# A nanobody against a bacterial plasmid maintenance system killer protein

This site asks a binder to handle two kinds of chemistry at once. A helical stretch of the target, a bacterial plasmid maintenance system killer protein, presents nonpolar side chains, while charged residues and exposed backbone lie close by. Covering the first can be favorable, but polar groups that lose their water need new partners.

Target sequence: MATESDEASPQGPDQERAPPLYRDKRTARFANGERVREFQAFEEQAKKRLLILSAAVSRQGLMLLPSNRFEALGGDRKGQFSIRINQQWRICFEWPERSPRPFNIEIVDYH

Starting nanobody (VHH): QVQLQESGGGLVQPGGSLRLSCAASGTTVKHSNMGWYRQAPGKERELVASIFINGDYLYAESVEGRFTISRDNVKNTLYLQMNSLKPEDTAMYYCRDAERPSWGQGTQVTVSS

Predicted structure:
């Protein structure tokens, strides 16, 4: 007697939620052109770096630009990457190999 | 779905000019980070010019001062004005919506030496 049980529901992966483009509201507001008080002192540097990230087609492209100072992060941010706005502030993001773009983008005080 | 259609490429002599167009549907060029990219044979696609939602621009060093990115929000179209063309500008040119990434078919630009 052969018994087969198929209890796994074939949930389609097309119901997967896409991760948000921006991790937090202040980064999203800034990216949409709003002034963010915490970013005022380096606003133009942050805009330029965010545009560089937005325009990138691969992590390798980010790595090849020395001013990005691209890093793969560890610890509590393992799985994330960063590029620098200045010595203190960075843009952190996730970008797995199969993703066509970065996601969970966040401007971070990384002192 | 985002649909992007590039046009305006062609054969041009060094020093010449071309204007590329990217007709968009399924997205609004005014409210998206948009860019032009190019790919020469055997090379990866590279950024040429980008326009951010707030109107900021980014140009590749090799094209700065010669190329101008712009958009027409009524026609929902992105443009790349290319002046002072050089043989090294020869490539297939693509437009891209960075937030809903997709590639169009591209338009060939050939600058004869």
């Amino acid at each position: 007697m052969a018994t087969e049980s198929d209890e796994a529901s074939p949930q389609g992966p097309d119901q997967e939620r896409a991760p948000p483009l921006y991790r937090d509201k202040r980064t999203a507001r800034f990216a949409n052109g709003e002034r963010v008080r915490e970013f005022q002192a380096f606003e133009e540097q942050a805009k330029k770096r965010l545009l560089i990230l937005s325009a990138a087609v691969s992590r390798q492209g980010l790595m090849l630009l020395p001013s990005n100072r691209f890093e793969a992060l560890g610890g509590d941010r393992k799985g994330q990457f960063s590029i620098r706005i200045n010595q203190q502030w960075r843009i952190c993001f996730e970008w797995p190999e199969r993703s066509p773009r970065p996601f969970n983008i966040e401007i971070v005080d990384y002192h | 779905q985002v649909q992007l259609q590039e046009s305006g490429g062609g054969l041009v002599q060094p020093g010449g000019s071309l204007r590329l167009s990217c007709a968009a549907s399924g997205t609004t060029v005014k409210h998206s980070n948009m860019g032009w990219y190019r790919q020469a044979p055997g090379k990866e696609r590279e950024l040429v010019a980008s326009i951010f939602i707030n109107g900021d621009y980014l140009y590749a060093e090799s094209v700065e001062g010669r190329f101008t990115i712009s958009r027409d929000n009524v026609k929902n179209t992105l443009y790349l004005q290319m002046n002072s063309l050089k043989p090294e500008d020869t490539a297939m040119y693509y437009c891209r919506d960075a937030e809903r990434p997709s590639w169009g078919q591209g338009t060939q630009v050939t600058v004869s030496s």

Numbering runs sequentially along each chain and follows no antibody scheme. All structures and binding outcomes here are computed predictions, not measurements.

At the start, the binder's CDR2 lies against target Leu50, Leu51 and Ile52, its framework covers target Ala55 and Val57, and its CDR3 reaches target Leu21, Pro100 and Arg101. This design is the first lead, and each candidate is built on the current lead and compared with it.

## Glu99Gly

Binder Glu99, in CDR3, rests against target Leu21 and hydrogen-bonds through its backbone to target Arg101. Due to Glu99Gly, the predicted interaction is undermined. No reliable pose emerges, and the swap is dropped. Glycine removes the side chain and may loosen the loop.

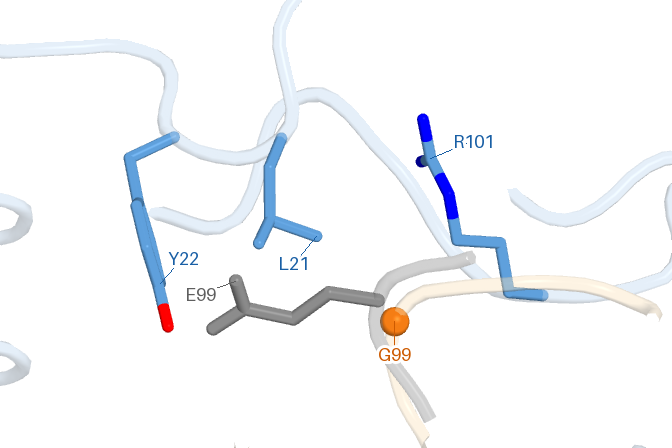
Glu99Gly laid onto the lead's pose near target Leu21, Tyr22 and Arg101, with the old side chain in gray, the new residue in orange and target residues in blue. Only one of the repeated predictions is pictured each time, with dashes for its possible hydrogen bonds; the text goes by what most predictions agree on, which may be fewer bonds.

## Leu58Ser

Binder Leu58, in CDR2, lies against target Leu51 and Ile52. Given Leu58Ser, the binder is expected to bind worse. Its placement becomes uncertain, and leucine stays. A short, polar serine probably cannot cover these two hydrophobic side chains.

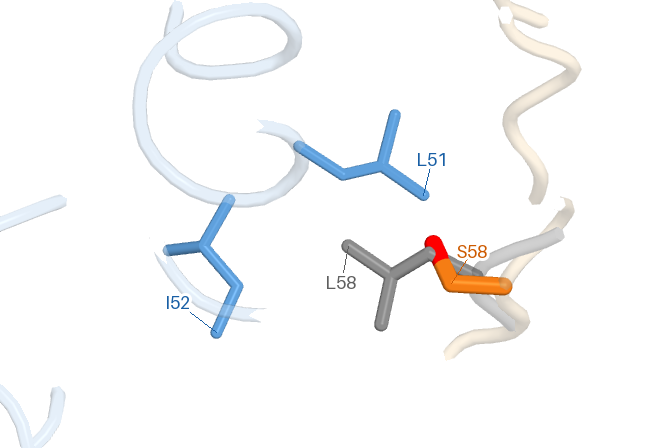
Leu58Ser laid onto the lead's pose beside target Leu51 and Ile52.

## Glu99Asp

This swap shortens the binder glutamate that meets target Leu21 and Arg101 but keeps its charge. As a result of Glu99Asp, predicted affinity is lost. The candidate has no dependable pose and is set aside. Negative charge alone apparently does not reproduce what glutamate does in this lead.

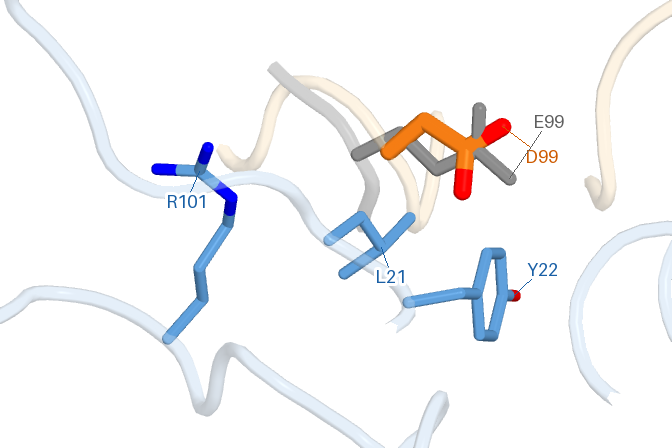
Glu99Asp with target Leu21, Tyr22 and Arg101.

## Glu99Met

Methionine offers an uncharged chain of similar length where binder Glu99 touches target Leu21. Our model estimates that Glu99Met diminishes binding. The complex is again poorly defined, and the lead stands. A nonpolar neighbor for Leu21 does not seem to be enough.

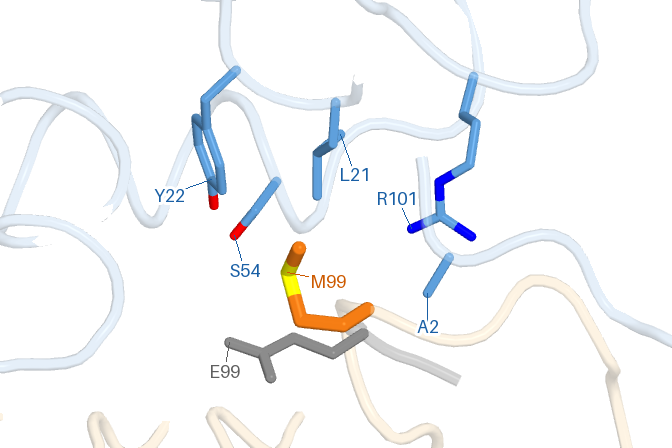
Glu99Met with target Ala2, Leu21, Tyr22, Ser54 and Arg101.

## Ser50Trp

Binder Ser50, in CDR2, only grazes target Leu51 and Ala55. Predicted binding by the Ser50Trp variant trails that of the current lead. No trustworthy pose is found, and the swap is discarded. The bulky indole ring probably has too little room against the helix.

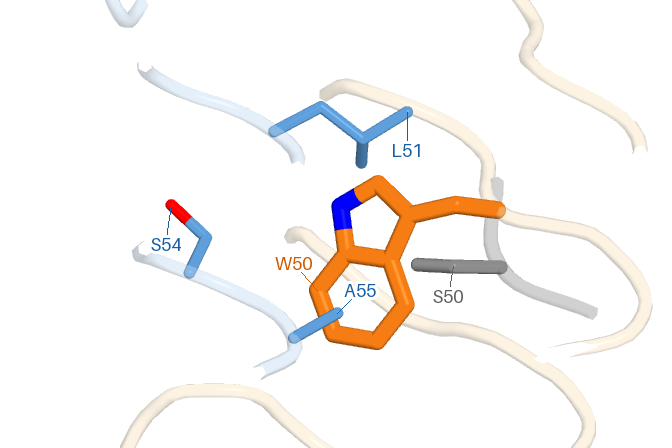
Ser50Trp with target Leu51, Ser54 and Ala55.

## Asn54Ser

Binder Asn54, in CDR2, brushes target Gly33 and Lys47. Due to Asn54Ser, the modelled interaction is reinforced, and this candidate becomes the current lead. Serine keeps only a faint contact with Gly33. No new bond explains the gain, though a smaller residue may sit more easily at this edge of the site.

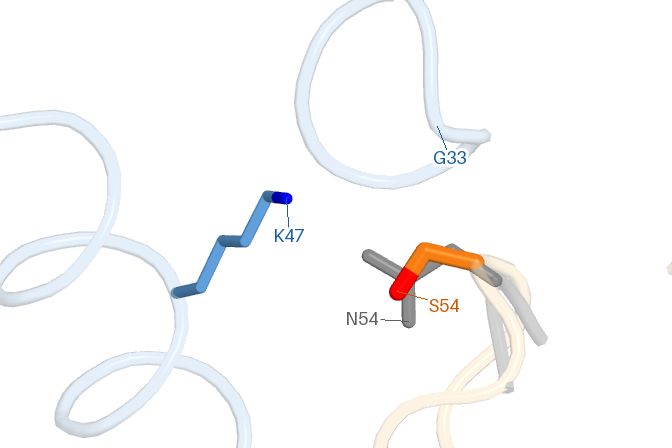
Asn54Ser with target Gly33 and Lys47.

## Ile53Pro

Binder Ile53, also in CDR2, leans on target Asn32. Given Ile53Pro, the binder is predicted to bind about as well, so the lead is unchanged. Proline only skims Asn32. Binder Tyr37 gains packing against target Ala55, while binder Phe52 leaves target Ala31 and binder Arg96 leaves target Val57. These changes may roughly cancel.

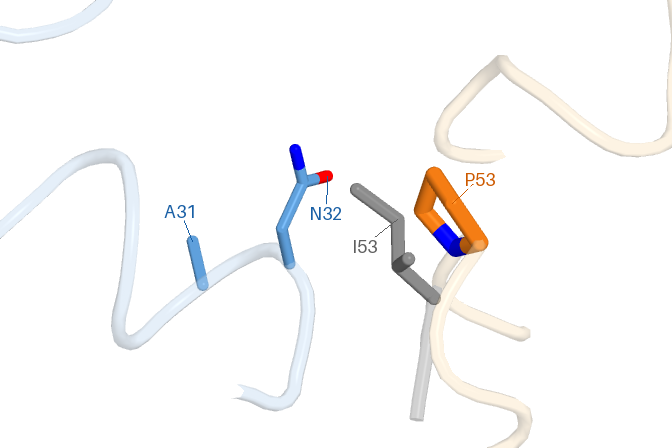
Ile53Pro with target Ala31 and Asn32.

## Leu58Asn

Here a polar amide of similar size replaces the binder leucine covering target Leu51 and Ile52. As a result of Leu58Asn, much predicted affinity is lost. The candidate cannot be placed with confidence and is dropped. Together with the serine result, this suggests that the position needs hydrophobic character as well as bulk.

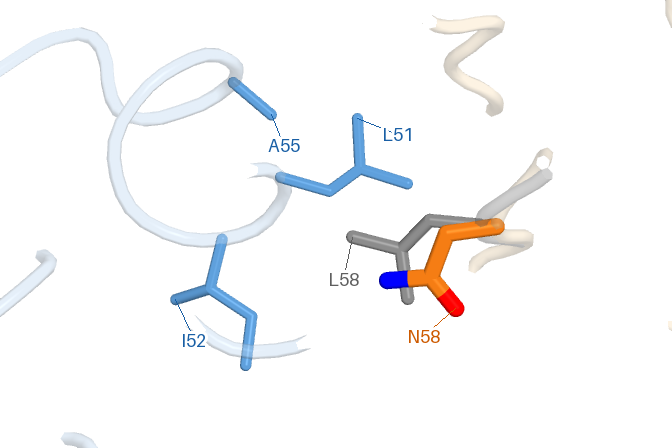
Leu58Asn laid onto the lead's pose beside target Leu51, Ile52 and Ala55.

## Arg100Ser

Binder Arg100, in CDR3, has no lasting contact with the target. Our model estimates that Arg100Ser diminishes binding, so arginine stays. Serine makes no stable contact either, and binder Phe52 loses its packing on target Ala31. The effect looks indirect, and the contacts do not reveal its cause.

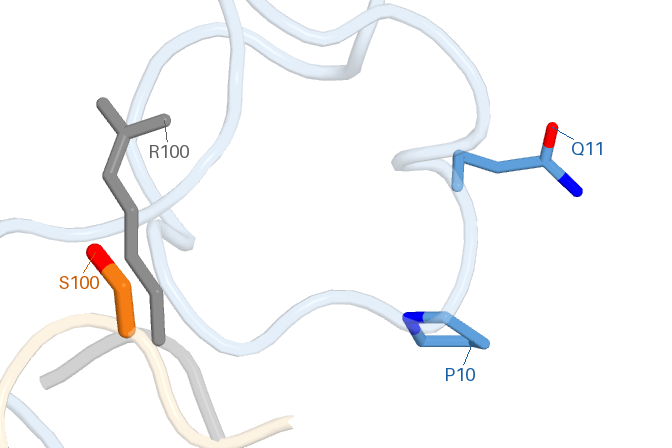
Arg100Ser with target Pro10 and Gln11.

## Glu99Asp with Ser54 in the binder

Aspartate is now tested in the lead carrying Asn54Ser, where binder Glu99 still meets target Leu21 and Arg101. Predicted binding by the Glu99Asp variant resembles that of the current lead, which is retained. Aspartate touches both residues only lightly. Binder Asn33 loses its hydrogen bond to target Ser54, and binder Phe52 slips off target Ala31 and Leu50. These losses do not account for the even result, but the contrast with the earlier aspartate candidate suggests that a swap's effect depends on its background.

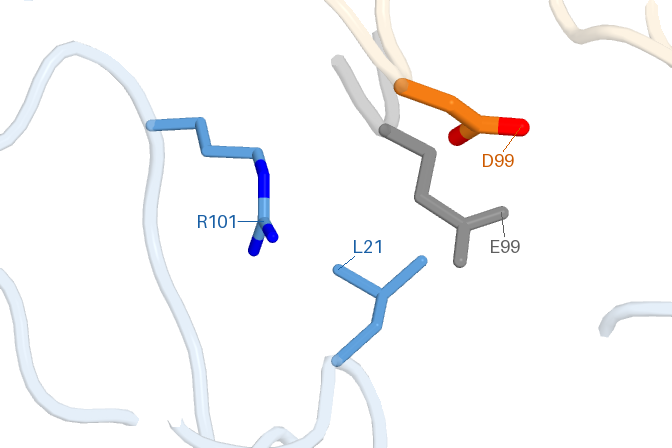
Glu99Asp with target Leu21 and Arg101.

## Glu99Lys

This swap reverses the charge of binder Glu99, which lies against target Leu21 and bonds through its backbone to target Arg101. Due to Glu99Lys, the computed interaction is undermined, and the swap is dropped. Lysine loses both contacts, keeping only a glancing touch on Arg101. Binder Ser50 gains packing on target Leu51, while binder Phe52 leaves target Ala31. A positive charge next to arginine is a plausible liability.

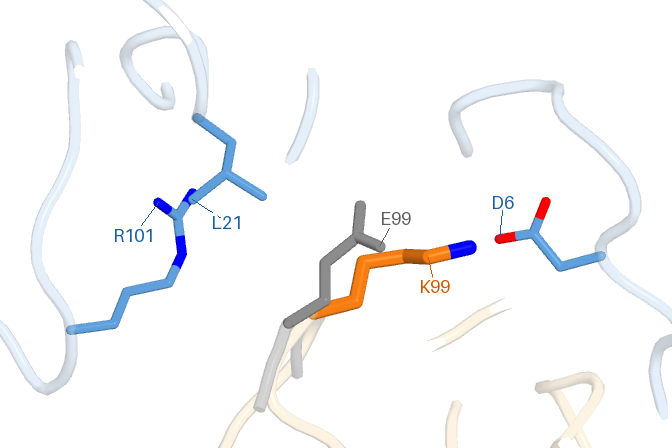
Glu99Lys with target Asp6, Leu21 and Arg101.

## Phe52Met, Ile53Pro and Glu99Asn

In the binder, Phe52 covers target Ala31, Leu50 and Leu51, Ile53 leans on target Asn32, and Glu99 meets target Leu21 and Arg101. Given Phe52Met, Ile53Pro and Glu99Asn together, the binder is expected to bind far better, and all three pass into the new lead.

Met52 keeps the phenylalanine's partners, and Pro53 lightly touches target Ala31 and Asn32. Asn99 gives up Leu21 but retains the backbone bond to Arg101. Binder Asp56 now packs against target Leu51, while binder Arg96 loses its hydrogen bond to the backbone of target Pro100. Flexible methionine may fit the helix more closely than a rigid ring, but no single swap can take the credit. Proline alone made little difference, and the other two are not tested separately.

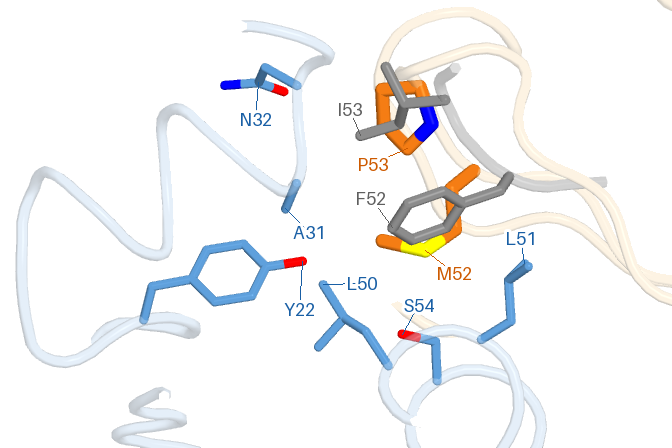
Phe52Met and Ile53Pro with target Tyr22, Ala31, Asn32, Leu50, Leu51 and Ser54.

## Asn33Ser, Arg96Glu and Ala98Ser

Binder Asn33, in CDR1, touches and hydrogen-bonds to target Ser54. In CDR3, Arg96 rests on target Val57, and Ala98 grazes target Ser54 and Arg101. As a result of Asn33Ser, Arg96Glu and Ala98Ser, predicted affinity falls sharply. No credible pose remains, and none of the swaps is kept. Shortening residue 33 or reversing the charge at 96 could disturb the fit, but the three effects cannot be separated.

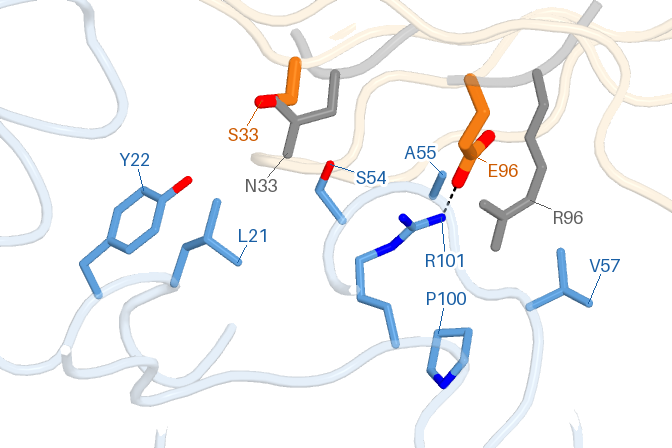
Arg96Glu and Asn33Ser with target Leu21, Tyr22, Ser54, Ala55, Val57, Pro100 and Arg101.

## Ala98Asn

Binder Ala98 makes only faint contact with target Ser54 and Arg101. Our model estimates that Ala98Asn boosts binding, making this candidate the current lead. Asn98 hydrogen-bonds to the backbone of target Ser54, the pose shifts, and binder Asn33 loses its own bond to that residue. The amide probably supplies a partner for exposed backbone near the helix end, which alanine's methyl group cannot do.

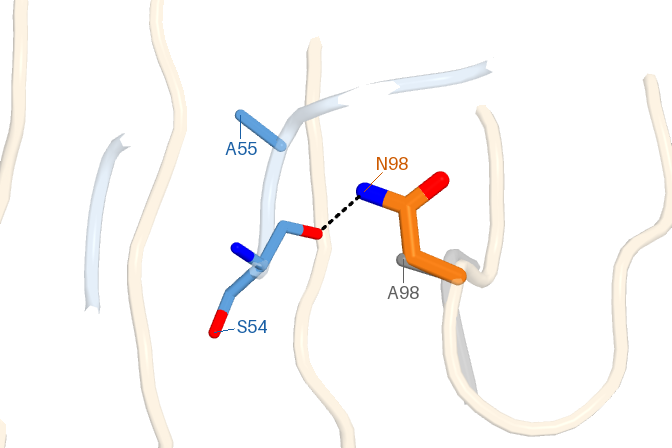
Ala98Asn with target Ser54 and Ala55.

## Ser50Ala

This swap removes the hydroxyl from binder Ser50, which lies just within reach of target Leu51 and Ala55. Predicted binding by the Ser50Ala variant resembles that of the current lead, and serine stays. Alanine makes the same light contacts, although the pose moves and binder Asp56 comes off target Leu51. Given the tryptophan result, small size seems to matter more here than the hydroxyl.

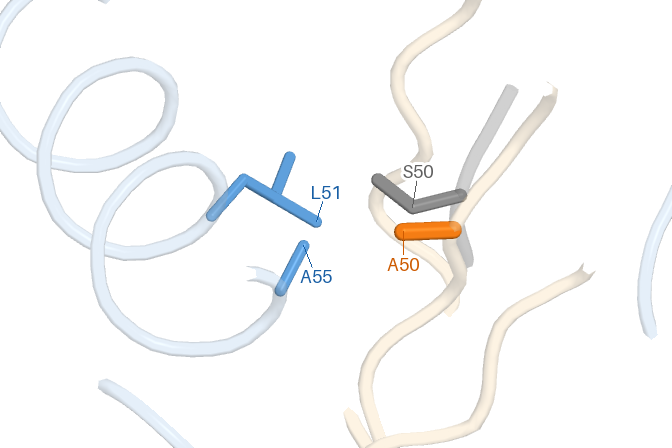
Ser50Ala with target Leu51 and Ala55.

## Ser54His

In the current lead, binder Ser54 sits against target Asn32. Due to Ser54His, the predicted interaction is severely undermined, and the swap is dropped. Histidine packs against target Gly33 instead, and binder Met52 loses contact with target Ala31. The ring may push CDR2 out of place, which fits the earlier preference for serine over asparagine.

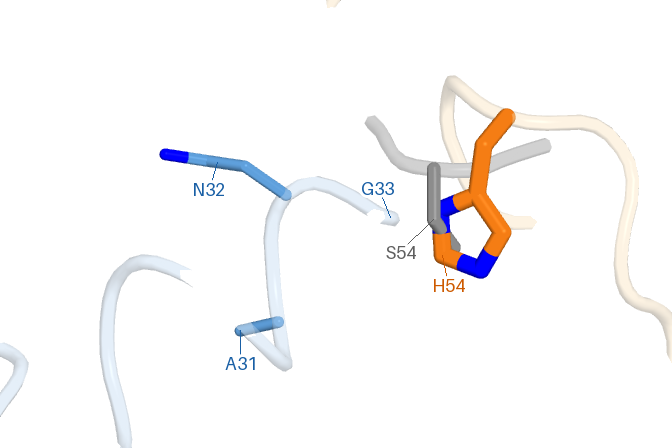
Ser54His with target Ala31, Asn32 and Gly33.

## His31Thr

Binder His31, in CDR1, makes no persistent contact with the target. Given His31Thr, the binder is expected to bind much as before, and the swap is not adopted. Threonine also stays clear of the target, while binder Asn33 regains its hydrogen bond to target Ser54. That bond apparently adds little in this setting.

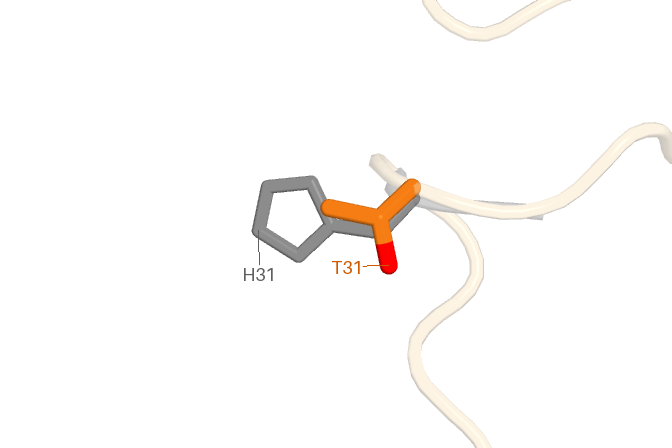
His31Thr, with no target residue close enough to be drawn.

## The final design

The best design overall carries Phe52Met, Ile53Pro, Asn54Ser, Ala98Asn and Glu99Asn. It is predicted to bind far better than the starting nanobody, and its interface is modelled with confidence.

Final sequence: QVQLQESGGGLVQPGGSLRLSCAASGTTVKHSNMGWYRQAPGKERELVASIMPSGDYLYAESVEGRFTISRDNVKNTLYLQMNSLKPEDTAMYYCRDNNRPSWGQGTQVTVSS

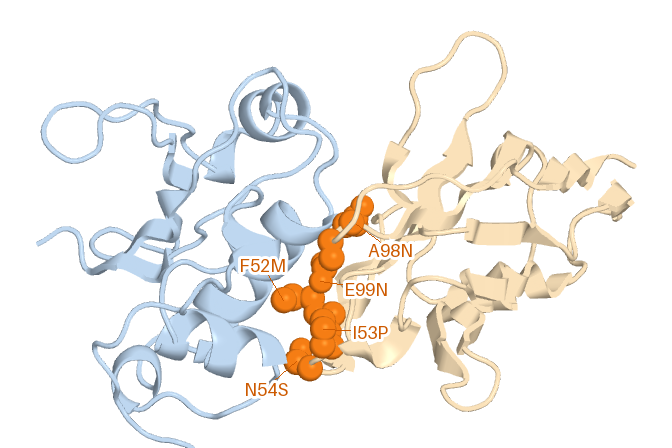
The whole final complex, with the target in pale blue, the binder in pale orange and the side chains that differ from the start as orange spheres.

## What this target wants from a binder

The predictions favor nonpolar cover for the helix, with binder Leu58 on target Leu51 and Ile52, and binder Met52 on target Ala31, Leu50, Leu51 and Ser54. Binder Asp56 adjoins this patch at target Lys47 and Leu51. Binder Leu47 covers target Ala55, and binder Tyr37, Arg96 and Trp103 surround target Val57, though none of these supporting residues is tested alone.

The modelled hydrogen bonds each involve backbone. Binder Tyr37 and Asn98 reach the backbone of target Ala55 and Ser54, respectively, so an amide suits position 98. Binder Asn99 bonds through its own backbone to target Arg101, while binder Pro101 rests on target Pro100 and Arg101. Position 99 accepts glutamate or, depending on the background, aspartate or asparagine.

The predictions also favor small residues at binder positions 50 and 54, and keeping binder Arg100 despite its lack of steady contact. They argue against bulky rings at 50 or 54, polar replacements for Leu58, and glycine, methionine or lysine at 99.